# Redesigning an antibody Fv against an archaeal MGMT family protein

The target, an MGMT family protein from a Thermoproteota archaeon: MYVKLARHPREKFWSALLLISAIPRGRVTTYGELARALGTSPRAAGNYASRNPFPLIVPCHRVIRSDMRIGGYSYGPIVKASILMAEGIHVEFDTGKVDPSKVVRAEDLMRLRRVLGVVGYE

The starting Fv: VH: EVQLVESGPALVKPTQTLTLTCSFSGFSPDDPVLIISWIRQPPGKALEWLALILDILGFRYITYSSSLKTRLTISKDTSKSQVVLTMTNMDPVDTATYYCARVKVGKSDEDRAMDLWGRGTLVTVSS VL: QPVLTQPPSASGTPGQRVTISCSGSSSNLGKLYVSWYQQVPGTAPKLLIYGDNKRASGVPDRFSGSKSATSASLAISGLQSEDEADYYCAATGRYTLNYVVFGGGTKLTVL

The predicted pose of the binder on its target:
């Protein structure tokens, strides 16, 4: 058998990094929206974001939980909140929540990725 | 060994601008997060927080005490292990010992504290 | 900014347990993280407690912290003469470092 058909988590991993790179400064998406764009589960999308080897270049800090809480980050939630606030996104001091109007939906994220095509344009 | 040292003038005249430097050393290269806070203490009085800078690989978050924000500027030289605080229009009531402190943060939301302080530098504002 | 209120002084005798309180200007202390600092006269502050109740490295277990929705407490058991110092509570937001507030301080005298 010359050809092996394999499901490639690595292909979705790189697709996740490319979609994350399309999130504009001052905006966020959720793991749920990222998962919809990838055709996978929110848990798998979270795993791809957490394995990002290029923090701050590929802006995984712009991916938050579906309940609008910022969630975890490679350098902890305080650093994540601080970066988001430096980008103009208010983070509630007690709940860690972000305004839902800052969320880029999966459909818009895919459109932005197609148009922009490049990591770290911001 | 991790150390913080404040430096600056011991005496400043009213209306002058104070410039203080926090020099730091011994920080791990494996931890790219730097958070420095400035605090002052007038003789015999309570601690007062002034300003904070977070730096991670060139990204910066800065915040100031609301009552003093128009007089304060905090910065970091990208090429030096130093954080600089300036305070404009000094007045005798600004006489205090000025401290810099490292804010340690971890992966848990409760892991934050000023766990390392410089020894402080006394600044007297007098004609 | 919230105001943190501490008693200006406290006292105890060697071996005694003493507590130092820290109360917020509103009932919102539960939405903040509290830390405690010791300052021996003529020296810089030293971290004792962070995250409401966690001891910093090298701090003896006779120091403990607790917090409710309206107040925080530092307890010192087995009081020793070297515990004579000023003690400060401080608070910050649970998810942000957008401010830090110190209490007015408590002078602990060991009789």
């Amino acid at each position: 058998m010359y050809v092996k058909l394999a499901r490639h988590p690595r292909e979705k991993f790189w697709s996740a990094l490319l979609l994350i790179s399309a999130i504009p400064r001052g905006r966020v998406t959720t793991y749920g929206e990222l998962a919809r764009a990838l055709g996978t589960s929110p848990r798998a999308a979270g795993n791809y974001a957490s394995r990002n080897p290029f923090p701050l270049i590929v802006p995984c800090h712009r991916v938050i939980r579906s309940d609008m809480r910022i969630g975890g980050y490679s350098y902890g939630p305080i650093v994540k909140a601080s970066i988001l606030m430096a980008e103009g996104i208010h983070v509630e001091f007690d709940t860690g929540k972000v305004d839902p109007s800052k969320v880029v939906r999966a459909e818009d994220l895919m459109r932005l990725r197609r148009v922009l095509g490049v990591v770290g344009y911001e | 060994e991790v150390q913080l040292v404040e430096s600056g003038p011991a005496l400043v005249k009213p209306t002058q601008t104070l410039t203080l430097t926090c020099s730091f050393s011994g920080f791990s290269p494996d931890d790219p997060v730097l958070i420095i806070s400035w605090i002052r203490q007038p003789p015999g009085k309570a601690l007062e927080w002034l300003a904070l800078i977070l730096d991670i690989l060139g990204f910066r978050y800065i915040t100031y005490s609301s009552s003093l924000k128009t007089r304060l500027t905090i910065s970091k030289d990208t090429s030096k292990s130093q954080v600089v605080l300036t305070m404009t229009n000094m007045d005798p009531v600004d006489t205090a010992t000025y401290y810099c402190a490292r804010v340690k943060v971890g992966k848990s939301d409760e892991d934050r504290a000023m766990d390392l302080w410089g020894r402080g530098t006394l600044v007297t504002v007098s004609s | 900014q919230p105001v943190l209120t501490q008693p200006p002084s406290a006292s105890g005798t060697p071996g005694q347990r003493v507590t130092i309180s820290c109360s917020g200007s509103s009932s919102n202390l539960g939405k903040l993280y509290v830390s405690w600092y010791q300052q021996v006269p003529g020296t810089a502050p030293k971290l004792l407690i962070y995250g409401d109740n966690k001891r910093a490295s090298g701090v003896p277990d006779r120091f403990s912290g607790s917090k409710s929705a309206t107040s925080a407490s530092l307890a010192i058991s087995g009081l020793q003469s070297e515990d004579e110092a000023d003690y400060y509570c401080a608070a910050t937001g649970r998810y942000t470092l957008n401010y830090v507030v110190f209490g007015g301080g408590t002078k602990l005298t060991v009789l």

The site combines a helical surface from Pro77 to Ala86 with loop residues around Leu56, Ile70, Tyr75 and Phe93. Binder residues carry the prefix H: (heavy chain) or L: (light chain), while target residues have none. Numbering is sequential along each chain.

All structures and binding outcomes here are computed from modeled complexes, not measured. Each variant is made from, and compared with, the working design, meaning the best so far.

## 1. H:V33S, H:I56G and L:R94M

What happens when two heavy-chain side chains shrink and a CDR-L3 arginine becomes methionine?

The calculation strongly disfavors the variant and finds no reliable pose. H:Val33 and H:Ile56 both lie against Tyr75 and Val79, and the isoleucine also reaches Leu56 and Ile83. Serine and glycine probably leave that nonpolar patch poorly covered. L:Arg94 hydrogen-bonds to Phe93 through its backbone, which methionine could in principle also do.

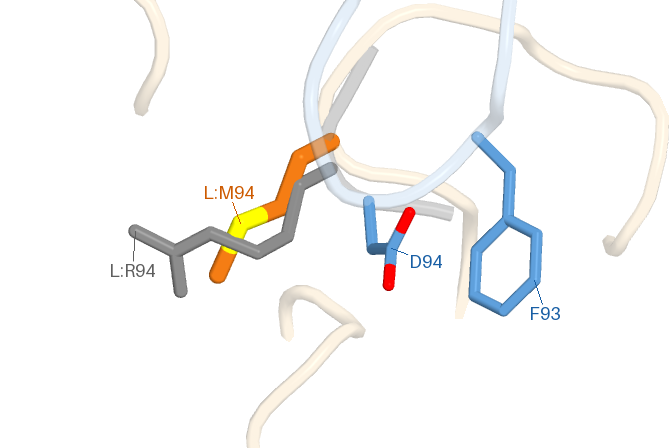
L:R94M near Phe93 and Asp94, with the old side chain gray, the new one orange and target residues blue. Throughout, dashed lines are the polar contacts of just the one model drawn; the text counts only contacts that most of the models share.

## 2. H:Y61D and H:V105L

How does the Fv fare with aspartate in CDR-H2 and leucine in CDR-H3?

The pair is predicted to be highly deleterious, and the complex cannot be modeled with confidence. H:Tyr61 rests on Ser82 and Met85, where a short, charged aspartate seems a poor substitute for a ring. Leucine may also disturb the fit of H:Val105 against Ile78.

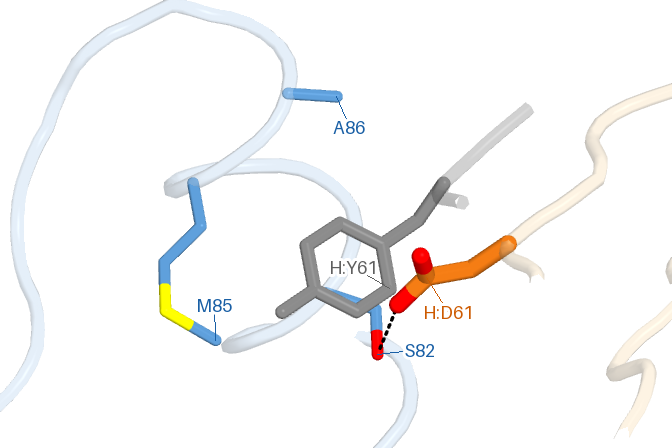
H:Y61D beside Ser82, Met85 and Ala86.

## 3. H:V33S, H:K107N and H:S108T

What follows from serine in CDR-H1 together with two polar replacements in CDR-H3?

This variant is strongly disfavored, with no dependable pose. H:Lys107 only grazes Ser74, Gly76 and Pro77, and H:Ser108 grazes Pro77. Suspicion therefore falls on losing H:Val33 from Tyr75 and Val79, though that replacement is not isolated.

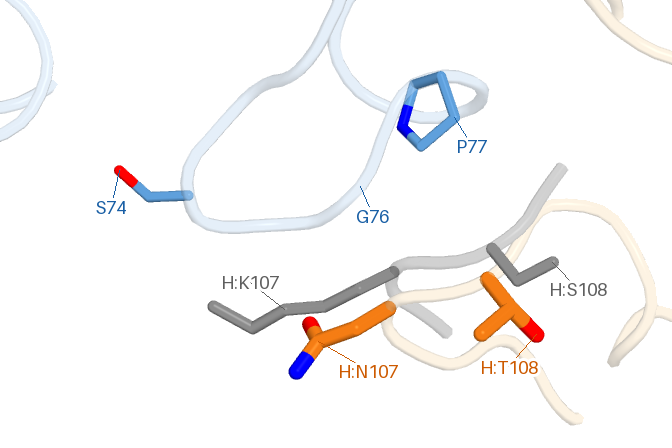
H:K107N and H:S108T near Ser74, Gly76 and Pro77.

## 4. H:E110P and L:G93P

What does a proline in each CDR3 do?

The pair is predicted to be beneficial and enters the working design. H:Glu110 has no consistent target contact, whereas H:Pro110 sits against Pro77 and Ile78. L:Pro93 turns glycine's glancing contact with Phe93 into packing, and L:Asn98 joins that ring as L:Leu32 leaves it. Proline adds nonpolar surface and restricts the backbone, and either effect could help in either loop.

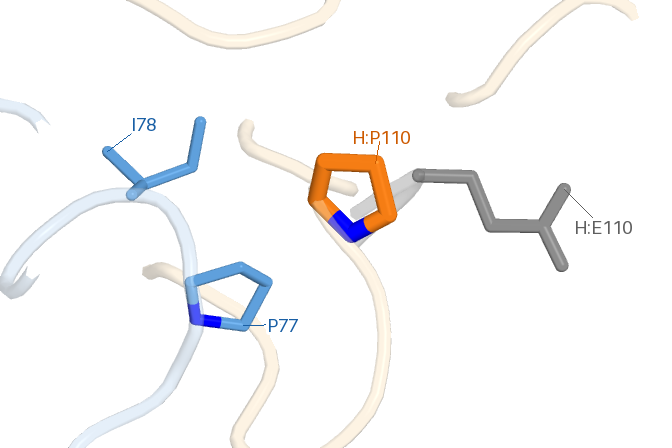
H:E110P by Pro77 and Ile78, with the old binder laid onto the new pose.

## 5. H:I56F and H:F59L

What if CDR-H2 gains a ring at one position and gives one up at another?

The calculation strongly favors this variant, which becomes the working design. In the previous model H:Ile56 meets only Leu56 and Tyr75, while H:Phe56 adds Pro55, Tyr73, Val79 and Ile83. H:Leu59 keeps Leu56 and Ile83 but loses Ala86. Nearby, H:Leu54 gains Ser82 and H:Leu57 gains Pro55. Fuller coverage of the hydrophobic patch by the new ring is the likeliest explanation, although the two replacements act together.

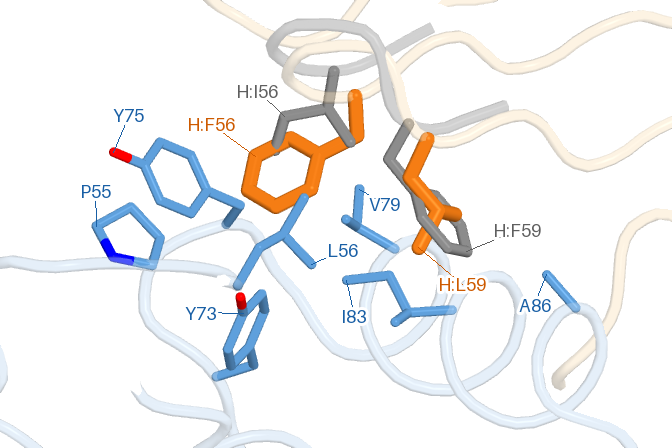
H:I56F and H:F59L among Pro55, Leu56, Tyr73, Tyr75, Val79, Ile83 and Ala86.

## 6. H:L59R, H:P110L and L:L97R

How does the model respond when two leucines become arginine and a proline becomes leucine?

The predicted effect is strongly deleterious. H:Arg59 keeps Leu56 but loses Ile83. H:Leu110 retains Pro77 without Ile78, and L:Arg97 leaves Ile78 for Phe93. Despite some new contacts elsewhere, uncovering these isoleucines and bringing charge to a nonpolar surface is probably costly.

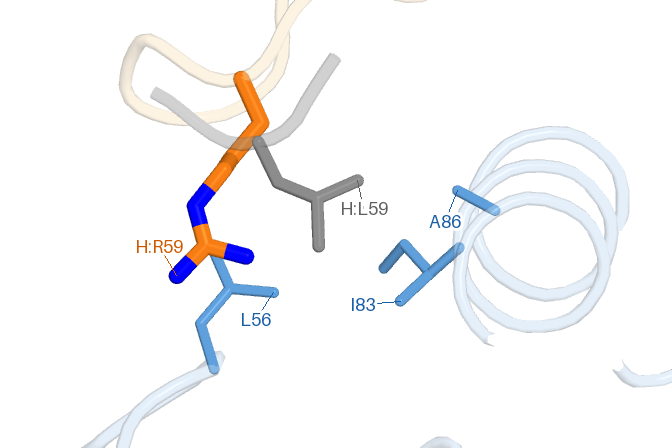
H:L59R near Leu56, Ile83 and Ala86.

## 7. H:L59F, H:D109T and L:Y99F

What comes of restoring H:Phe59 alongside a replacement in each CDR3?

The variant is favored by the calculation, and all three replacements carry forward. H:Phe59 adds Ser82 and Ala86 to leucine's contacts with Leu56 and Ile83. H:Thr109 skims Pro77 as aspartate does, while L:Phe99 loses the tyrosine's contact with Phe93, a residue that L:Leu32 regains. Broader packing on the helix may explain the gain, but contacts shift in both chains.

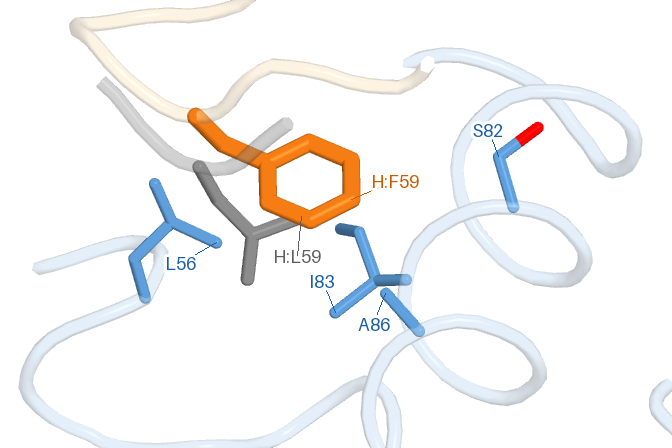
H:L59F against Leu56, Ser82, Ile83 and Ala86.

## 8. H:L54V, H:F56I and L:Y95Q

What results from shortening a leucine and exchanging two aromatic residues?

The combination is strongly disfavored and yields no trustworthy pose. It removes the H:Phe56 ring from the patch around Tyr75, and the L:Tyr95 ring from Ile70, Asp94, Thr95 and Gly96. Either loss plausibly matters more than trimming H:Leu54, which only brushes Val79 and Ser82.

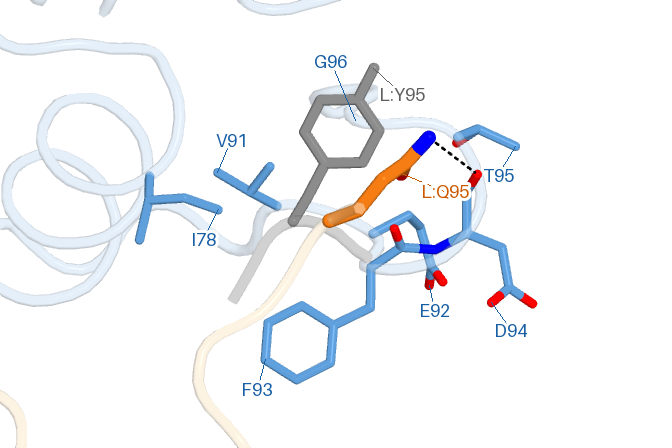
L:Y95Q beside Ile78 and the loop from Val91 to Gly96.

## 9. H:L54G, H:G106L and L:L97R

How do glycine in CDR-H2, leucine in CDR-H3 and arginine in CDR-L3 combine?

They are predicted to be highly deleterious, leaving the Fv's placement uncertain. L:Leu97, a nonpolar partner for Ile78, again gives way to a charge. H:Leu54 and H:Gly106 make only marginal contacts, the latter with Gly76 and Pro77, but adding or removing glycine may reshape their loops.

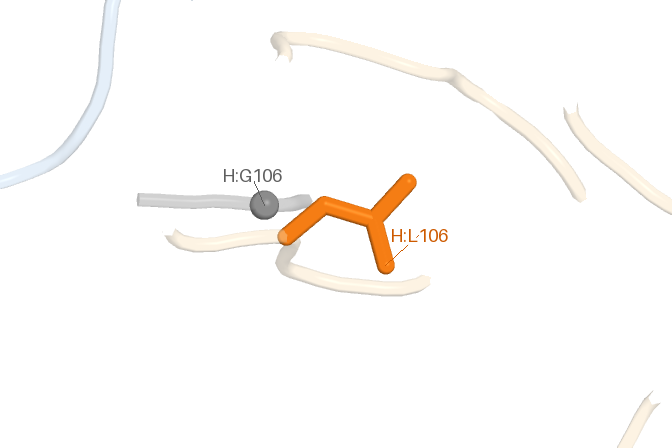
H:G106L, with the variant laid onto the earlier pose and no target residue close enough to draw.

## 10. H:L54T, H:F56H and H:S108I

What if CDR-H2 becomes more polar while CDR-H3 gains an isoleucine?

The calculation disfavors this. H:His56 hydrogen-bonds to Tyr73 and keeps Leu56, Tyr75 and Val79, but loses Ile83. H:Thr54 makes no lasting contact, H:Phe59 slips off Leu56, and H:Ile108, like serine, hardly meets Pro77. The new hydrogen bond apparently does not repay the lost packing.

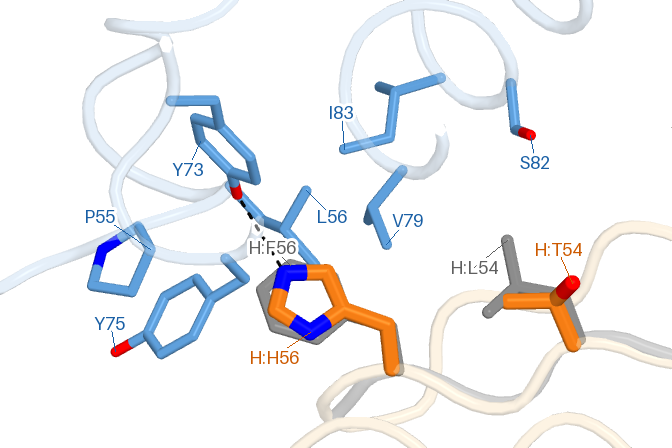
H:F56H and H:L54T among Pro55, Leu56, Tyr73, Tyr75, Val79, Ser82 and Ile83.

## 11. H:G106A and L:Y95G

What is the effect of adding a methyl group in CDR-H3 and removing a side chain in CDR-L3?

A large deleterious effect is predicted. L:Gly95 preserves the backbone hydrogen bond with Phe93 but loses the tyrosine's packing against Ile70 and Asp94 through Gly96. H:Ala106 stays at the fringe of the interface. This suggests that the tyrosine side chain matters beyond the backbone bond, although alanine could also strain CDR-H3.

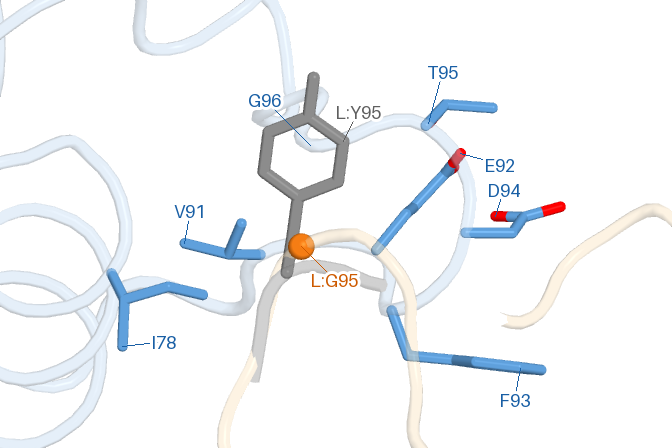
L:Y95G near Ile78 and Val91 through Gly96.

## 12. H:F59I and L:L97D

How does isoleucine in CDR-H2 fare when paired with aspartate in CDR-L3?

The pair is strongly disfavored, and no convincing complex emerges. Isoleucine may not span the surface from Leu56 to Ala86 that H:Phe59 covers. Aspartate would put a carboxylate where L:Leu97 meets Ile78, probably shedding water without gaining a polar partner.

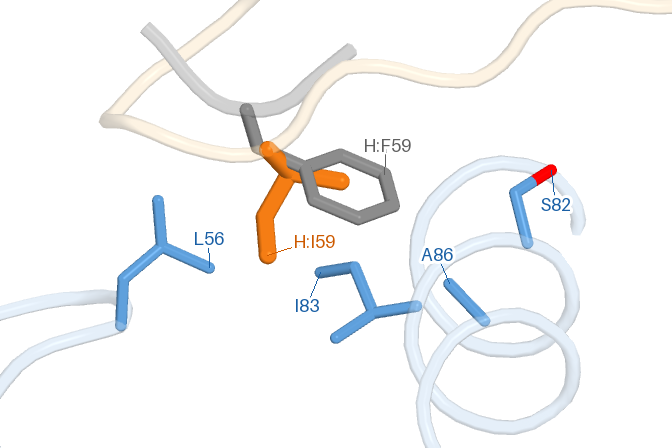
H:F59I near Leu56, Ser82, Ile83 and Ala86, with the variant laid onto the earlier pose.

## 13. H:F56W and H:R112M

What happens with a larger ring in CDR-H2 and methionine in CDR-H3?

The variant is predicted to be deleterious. H:Trp56 keeps all of phenylalanine's partners and adds Pro55, which H:Leu57 loses. H:Met112 lies against Ile78 as arginine does. The contacts do not explain the result, which could stem from the added bulk or the lost charge.

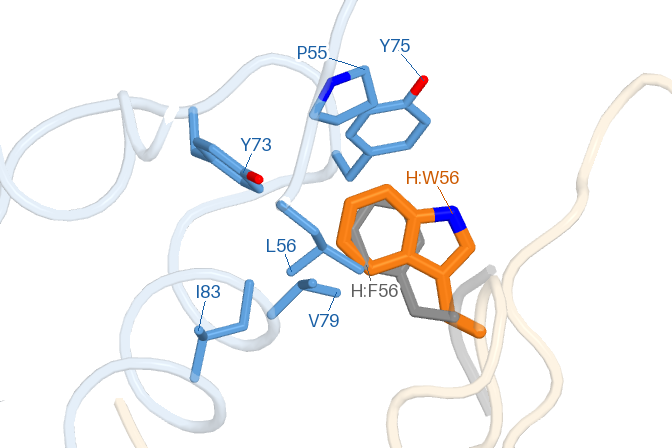
H:F56W amid Pro55, Leu56, Tyr73, Tyr75, Val79 and Ile83.

## 14. H:F56Y and H:F59L

What if the two CDR-H2 phenylalanines become tyrosine and leucine?

The change is predicted to be about neutral, so the working design stands. H:Tyr56 preserves the ring's packing and adds a hydrogen bond to Tyr73, while H:Leu59 gives up Ser82 and Ala86. A gain and a loss may cancel, or both may be small.

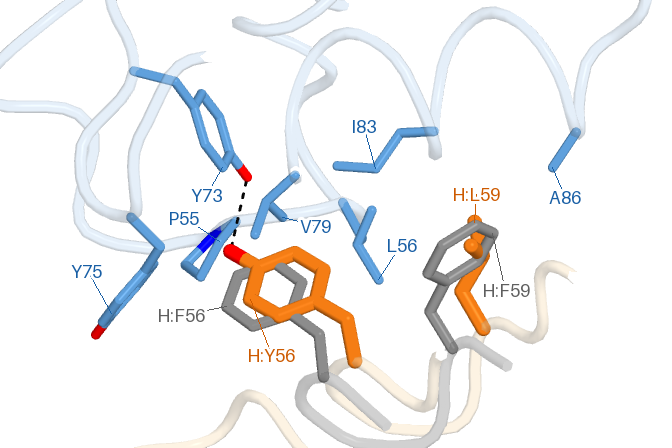
H:F56Y and H:F59L with Pro55, Leu56, Tyr73, Tyr75, Val79, Ile83 and Ala86.

## 15. H:Y61F and L:Y95R

What follows when one tyrosine becomes phenylalanine and another becomes arginine?

The calculation strongly disfavors the pair and cannot place the Fv reliably. H:Tyr61, on Ser82, Met85 and Ala86, loses only its hydroxyl. L:Tyr95 trades its ring against the Asp94 loop for a flexible, charged chain. That is the likelier cause, though a role for the hydroxyl cannot be excluded.

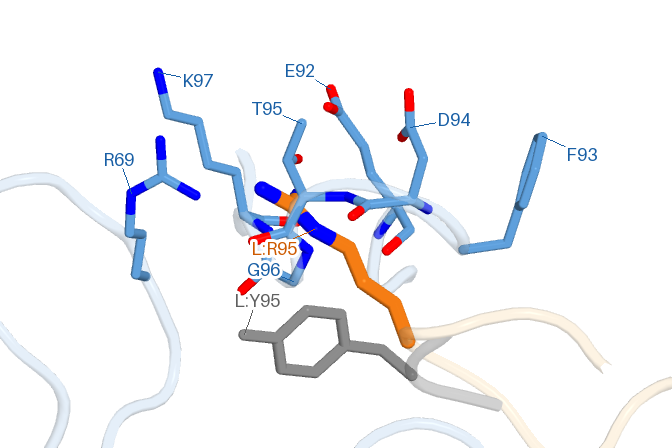
L:Y95R near Arg69 and Glu92 through Lys97, with the variant laid onto the earlier pose.

## The final design and what the target wants

Variant 7 is the best overall and is strongly favored over the start by the calculation, with a confidently modeled interface. It carries H:I56F, H:D109T, H:E110P, L:G93P and L:Y99F.

Its sequence: VH: EVQLVESGPALVKPTQTLTLTCSFSGFSPDDPVLIISWIRQPPGKALEWLALILDFLGFRYITYSSSLKTRLTISKDTSKSQVVLTMTNMDPVDTATYYCARVKVGKSTPDRAMDLWGRGTLVTVSS VL: QPVLTQPPSASGTPGQRVTISCSGSSSNLGKLYVSWYQQVPGTAPKLLIYGDNKRASGVPDRFSGSKSATSASLAISGLQSEDEADYYCAATPRYTLNFVVFGGGTKLTVL

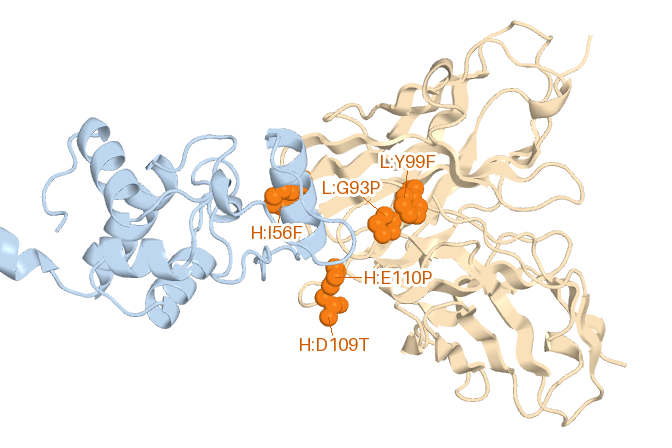
The final complex, with the target pale blue, the binder pale orange and side chains that differ from the start as orange spheres.

Every variant combines replacements, so preferences at single positions are inferences. On the hydrophobic surface spanning Leu56, Tyr75, Val79 and Ile83, the predictions favor a six-membered aromatic ring at H:56, with phenylalanine in the best design and tyrosine a plausible alternative. H:Val33 supports it, and H:Phe59 and H:Tyr61 extend the packing along the helix. Leucine appears workable at H:59.

Around Pro77 and Ile78, they favor H:Pro110 and L:Leu97, with H:Val105 and H:Arg112 retained. At the Phe93 loop, they favor L:Pro93 and the ring of L:Tyr95, alongside backbone hydrogen bonds from L:94 and L:95.

The predictions argue against new charges at H:59, H:61, L:95 and L:97, against small side chains at H:33, H:56 and L:95, and less strongly against histidine or tryptophan at H:56. Overall, they favor well-fitted nonpolar and aromatic packing, with new hydrogen bonds tolerated where that packing survives.